# A minibinder against ribosomal protein bS20

The starting design was an 88-residue minibinder that laid its strands and loops across the helices of its target, small ribosomal subunit protein bS20 from Nitrospirota. All structures and outcomes here were computed, and none was tested experimentally.

Target sequence: MKRARQALKRNLHNKAIRSGVKTVIKKVETATASGNREDAGKSLIKAVKALNKAASKGVIPKNTASRNISRLTRKVNALQPRADLSQAGAA

Starting binder: SDDGELSISYLRDGDELVPVEIIRYPNALMLSPRLRSRAQAERLAARLQAMVIREARREGERVRARDVLVFISEEKGRYTVYALVAKQ

A model of the two together, with the target as the first chain:
Amino acid sequence: MKRARQALKRNLHNKAIRSGVKTVIKKVETATASGNREDAGKSLIKAVKALNKAASKGVIPKNTASRNISRLTRKVNALQPRADLSQAGAA
Amino acid sequence: SDDGELSISYLRDGDELVPVEIIRYPNALMLSPRLRSRAQAERLAARLQAMVIREARREGERVRARDVLVFISEEKGRYTVYALVAKQ
């Protein structure tokens, strides 16, 4: 009984984490599509934190989190003016 | 590493040591504290960019400019610098 109840609670928690990840990803995409660089950056940080946390908990695969972070970061980075790419690449 | 742990690295800015939070799992994300000065945030942004690139390269990532983000977020008169490399 105790083990079955713990498994159910864990499954509901993992579903909530996955749903939250989808939400933060959509917010990044929406903010990026609007062209608002400030909102896109803020949304990206929230998504990165959520994806890292979900991967750390084993709710999503590590590679899935990394691919989503990379895709979203490139979308937000594309809002920078072309002339500023030297700052990002100067390293 | 799959520890997902927060670590602290200190950057000198004049006479001040600024604690930078580093989250490494699965991608490195570095955060300044909430700073009172945008000028300070701007000075640290270049240094955090170099740090996050170095960290990613130390972990074996090939780092390209399009994969690097450095960003200053303002909320309630405070400034936080974020730096990350979005690579595997």
């Amino acid at each position: 009984m105790k083990r079955a109840r713990q498994a159910l609670k864990r499954n509901l928690h993992n579903k909530a984490i996955r749903s939250g990840v989808k939400t933060v990803i959509k917010k990044v995409e929406t903010a990026t599509a609007s062209g608002n660089r400030e909102d896109a950056g803020k949304s990206l940080i929230k998504a990165v934190k959520a994806l890292n946390k979900a991967a750390s908990k084993g709710v999503i695969p590590k590679n899935t989190a990394s691919r989503n972070i990379s895709r979203l970061t490139r979308k937000v980075n594309a809002l920078q003016p072309r002339a500023d790419l030297s700052q990002a690449g100067a390293a | 590493s799959d520890d997902g742990e927060l670590s602290i690295s200190y950057l000198r800015d004049g006479d001040e040591l600024v604690p930078v939070e580093i989250i490494r799992y699965p991608n490195a994300l570095m955060l300044s504290p909430r700073l009172r000065s945008r000028a300070q945030a701007e000075r640290l942004a270049a240094r955090l960019q170099a740090m996050v690139i170095r960290e990613a390269r130390r972990e074996g990532e090939r780092v390209r400019a399009r994969d690097v983000l450095v960003f200053i977020s303002e909320e309630k008169g405070r400034y936080t610098v974020y730096a990350l490399v979005a690579k595997q």

Residues belong to the binder unless marked as the target's. Y25 lay against target A55, S56 and K62 and made a backbone hydrogen bond to target N52. L29, F71 and Y82 gathered around target I45, while L69, L84 and A86 covered target T73. The loop before L69 hydrogen-bonded to target N77, and its D67 formed a salt bridge with target R74.

Each step mutated the parent sequence, meaning the best design up to that point.

## Strands 2 and 4

Step 1. The predicted affinity with I23->W and I53->M roughly equalled that of the parent sequence, which was retained. I23 had only grazed target N52, and neither new side chain found a steady partner, so the added bulk apparently went unused.

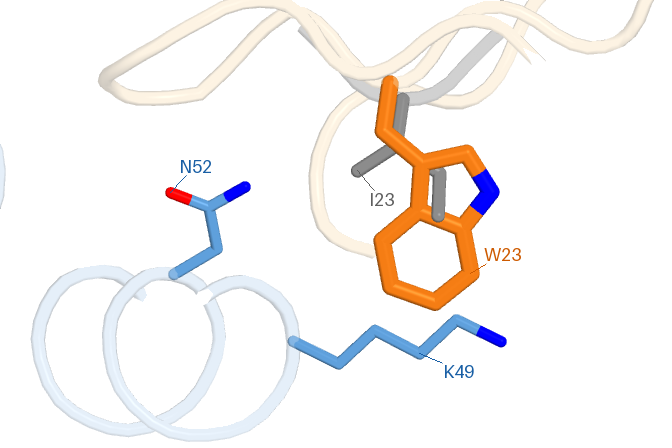
I23->W is shown with target K49 and N52, with the old side chain gray, the new one orange and target residues blue. Each close-up shows one of several predicted models, with close polar atoms joined by dashes; the text counts only contacts that most of the models share.

Step 2. Introducing I53->V and F71->Y sharply decreased predicted affinity. F71 had rested on target G41 and I45, and the variant could not be placed reliably. A hydroxyl may suit that nonpolar patch poorly, although shortening I53, away from the interface, could also have disturbed the fold.

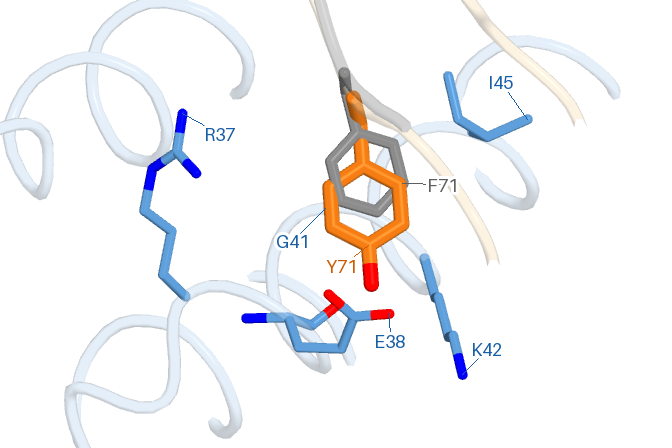
F71->Y is overlaid on the earlier pose, with target G41, K42 and I45.

Step 3. With Y25->M and A65->S, the binder was predicted to perform like the parent sequence, and neither mutation was kept. Methionine preserved the backbone bond to target N52 and the packing against target S56, suggesting that a ring was not essential. S65 lost the backbone bond to target N77.

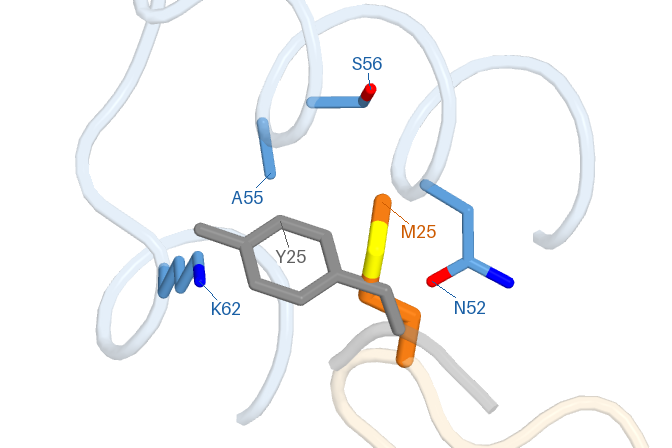
Y25->M is shown with target N52, A55, S56 and K62.

Step 4. Y25->H alone was predicted to be highly detrimental to binding. Where tyrosine had covered target A55, S56 and K62, histidine left no dependable binding mode. The smaller, more polar ring probably offered too little hydrophobic surface.

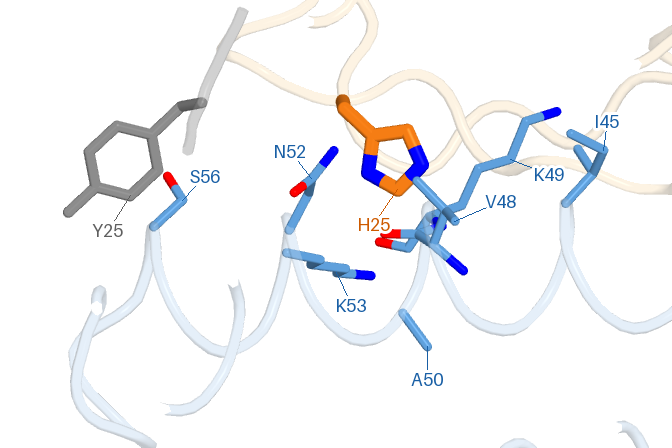
Y25->H is overlaid on the earlier pose, with target V48, N52 and S56.

Step 5. The computed affinity with Y25->K and A86->R trailed far behind that of the parent sequence, and the complex had no trustworthy arrangement. Lysine may have been repelled by target K62, or arginine may have crowded target S70 and T73, where alanine had fitted.

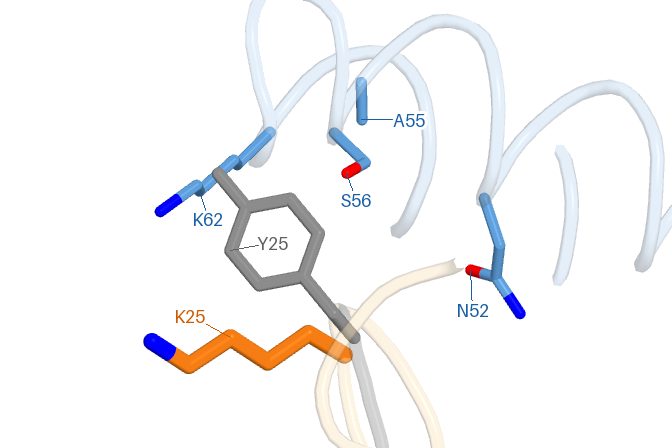
Y25->K is shown with target N52, A55, S56 and K62.

Step 6. Introducing Y25->F and S73->D increased predicted affinity, and both entered the parent sequence. Phenylalanine reproduced tyrosine's contacts. S73 had only brushed target E38 and K42, whereas aspartate packed against that lysine and formed a salt bridge with it. The charge pair plausibly explained the gain, though neither mutation was tested alone.

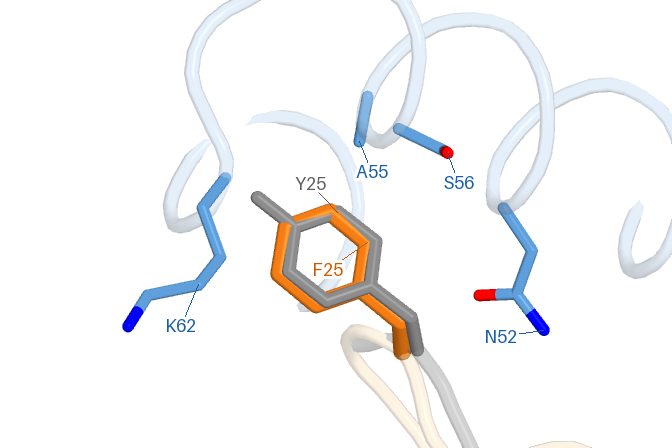
Y25->F is shown with target N52, A55, S56 and K62.

## Strand 3 and the patch around target N77

Step 7. With L29->W and R57->A, the modelled binder greatly underperformed the parent sequence. L29 had by now settled against target K49, while R57 had scarcely reached target L85. Neither replacement held a contact, the binder shifted, and F25 lost its backbone bond to target N52. Tryptophan may have been too large for the leucine's place.

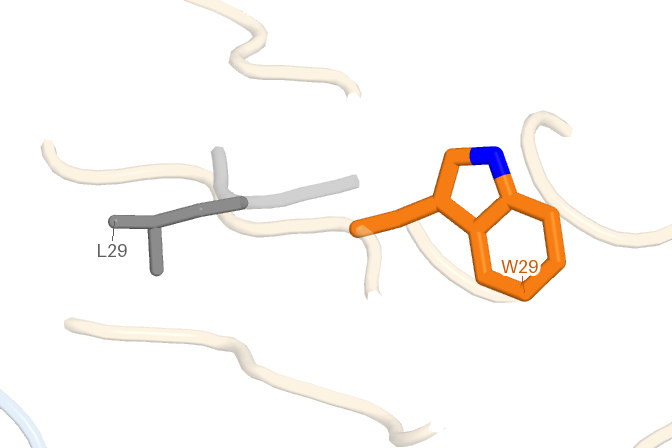
L29->W is shown with the old binder overlaid on the new pose.

Step 8. R54->E with R66->S was predicted to be strongly detrimental. Serine removed a positive charge near target R74, but the position's backbone bond to target N77 went too. E54 lost a faint contact with target A91, and the D73 salt bridge broke. Any relief of repulsion seemed outweighed by these losses.

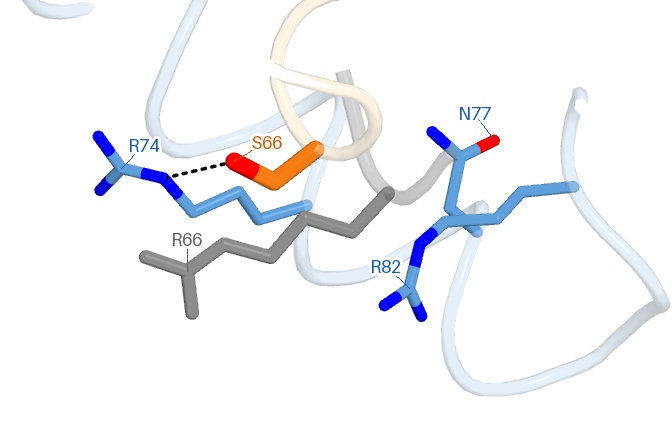
R66->S is shown with target R74, N77 and R82.

Step 9. The expected affinity with R58->A and L69->A fell far below that of the parent sequence. R58 had no steady target partner, but L69 had leaned on target L44 and V76, and alanine merely skimmed target T73 and N77. Lost hydrophobic packing was a likely cause.

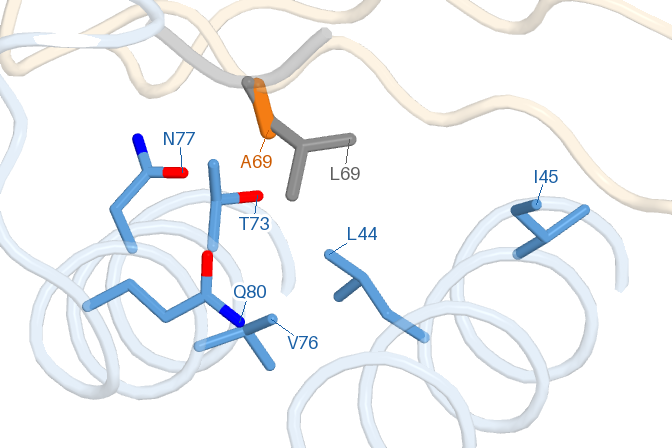
L69->A is shown with target L44, T73, V76 and N77.

Step 10. Introducing P33->M increased predicted affinity, and the mutation was carried forward. Neither residue held a target contact, so the effect appeared indirect; removing proline may have made strand 3 more regular. F25 moved from target A55 and S56 onto target V48 and N52, giving up its backbone bond, and N27 gained a hydrogen bond to target N52.

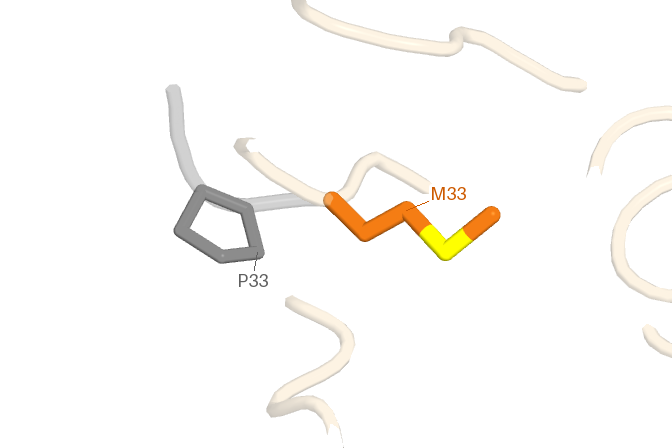
P33->M is shown with the old binder overlaid on the new pose.

## Strands 2 and 5 and the N-terminus

Step 11. With F25->Y and V85->Y, the binder was predicted to outperform the parent sequence, and it took over that role. The restored Y25 stayed on target V48 and N52, and position 85 had no stable target contact before or after. Elsewhere, A86 reached target I69 and N27 hydrogen-bonded to target S66. The contacts did not reveal which mutation helped.

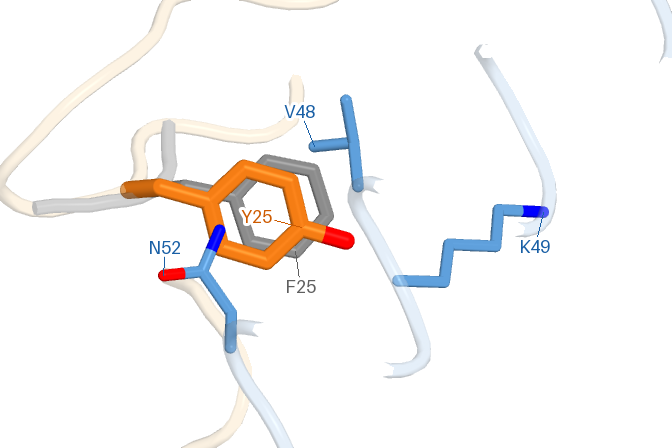
F25->Y is shown with target V48, K49 and N52.

Step 12. S1->N with D2->E was predicted to be about neutral and was not adopted. Both original residues had grazed target S56. Afterwards N1 had no steady partner and E2 only brushed target K49 and N52, as might be expected of a loose chain end.

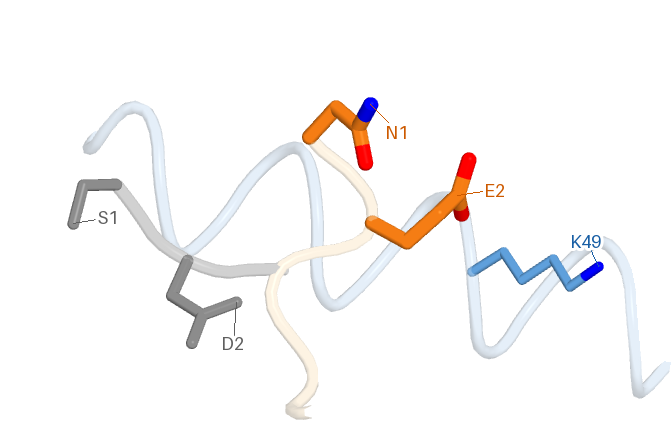
S1->N and D2->E are shown with target K49, with the old binder overlaid on the new pose.

Step 13. The modelled affinity with D2->M and L69->R trailed that of the parent sequence. M2 gained packing against target N52, A55, S56 and K62. R69 hydrogen-bonded to target Q80 but gave up leucine's contact with target V76, and F71 moved off target K42 and I45. The new contacts apparently did not repay the disturbance along strand 4.

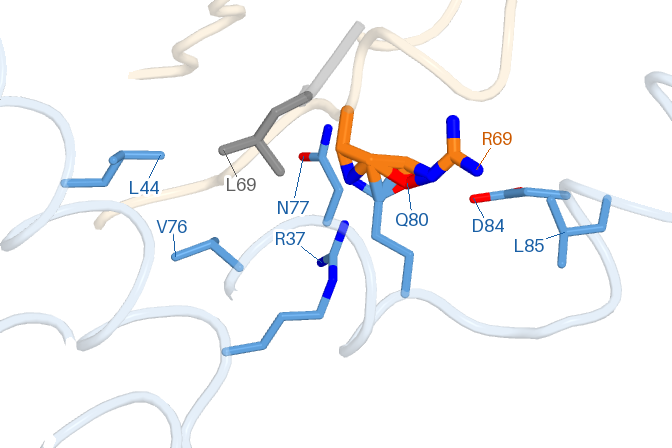
L69->R is shown with target V76, N77 and Q80.

## Around L69 and V70 on strand 4

Step 14. Introducing V70->W left predicted affinity essentially unchanged, so valine stayed. A glancing contact with target R37 became a backbone hydrogen bond, but the large ring found no steady packing on the target.

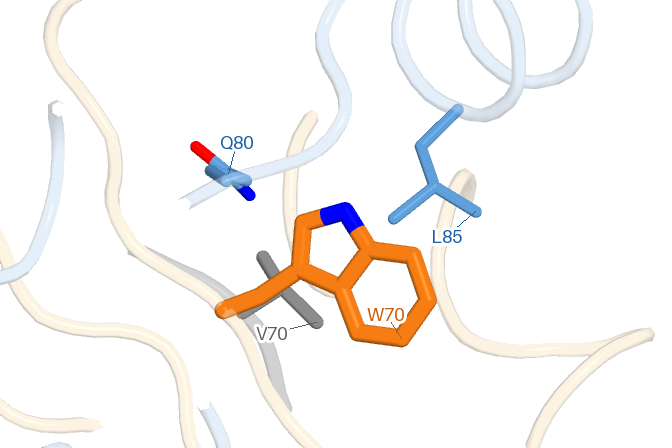
V70->W is shown with target Q80 and L85.

Step 15. With N27->K and L69->W, the binder was predicted to underperform the parent sequence by a wide margin. Tryptophan kept leucine's partners and added target G41, L44, I45 and Q80. However, the binder shifted, M30 left target I45, and K27 lacked asparagine's hydrogen bonds to target N52 and S66. Broader contact at one position seemingly could not offset losses elsewhere.

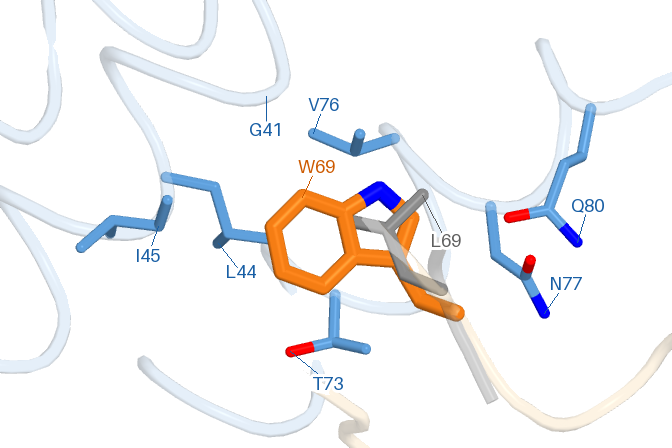
L69->W is shown with target G41, L44, I45, V76, N77 and Q80.

Step 16. M30->W with L69->R was predicted to be severely detrimental. M30 had sat on target I45 and V48, and L69 on target V76 and N77, but the variant had no reliable placement. L69->R had fared less badly alongside D2->M, so either bulk at position 30 added harm or M2 had partly compensated.

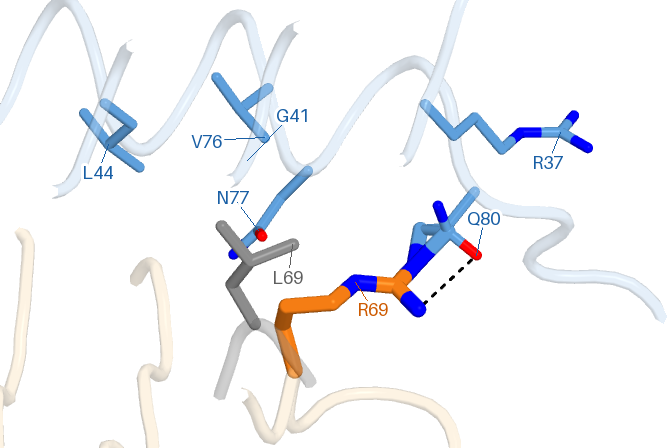
L69->R is shown with target L44, V76, N77 and Q80.

Step 17. The computed affinity with Q49->R and V70->A about matched that of the parent sequence, which was kept. Position 49 went from no steady contact to a faint one with target L85. A70 made a backbone bond to target R37, as W70 had, suggesting that side-chain size mattered little there.

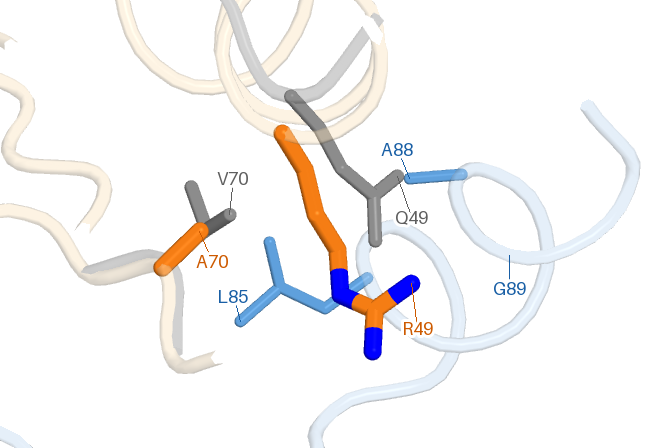
V70->A and Q49->R are shown with target L85, A88 and G89.

## The whole interface

The best design came from step 11 and was predicted to bind far better than the start, with a confidently modelled interface. It carried P33->M, S73->D and V85->Y, position 25 having returned to tyrosine.

Final binder: SDDGELSISYLRDGDELVPVEIIRYPNALMLSMRLRSRAQAERLAARLQAMVIREARREGERVRARDVLVFIDEEKGRYTVYALYAKQ

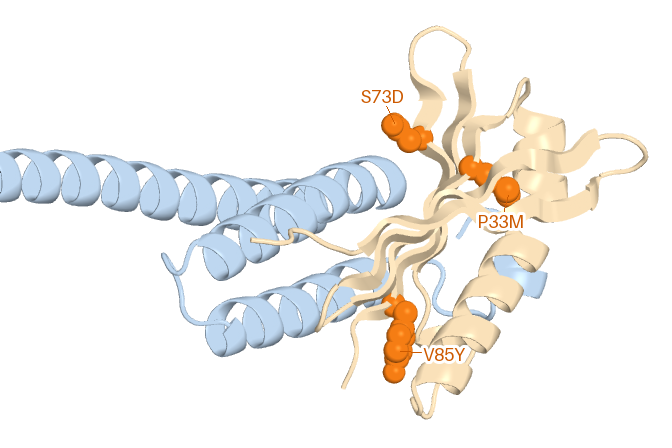
The final complex is shown with the target pale blue, the binder pale orange and side chains that differ from the start as orange spheres.

The predictions favored a hydrophobic sheet face, with M30, F71 and Y82 around target I45, L84 on target L44, L69 on target V76, and the small A86 against target I69, S70 and T73. Position 25 accepted tyrosine, phenylalanine or methionine. Polar contacts completed the interface: D73 and R38 paired with target K42 and E38 respectively, N27 bonded to target N52 and S66, D3 to target S56, and R66 made a backbone bond to target N77. Away from the contact surface, methionine was preferred to proline at position 33.

The predictions disfavored histidine at position 25. Other warnings came from paired mutations and were less certain: lysine at 25 or 27, tryptophan at 29 or 30, serine at 66, tyrosine at 71 and arginine at 86. Every variant that made L69 smaller, larger or charged fared worse, pointing to a medium-sized aliphatic side chain there.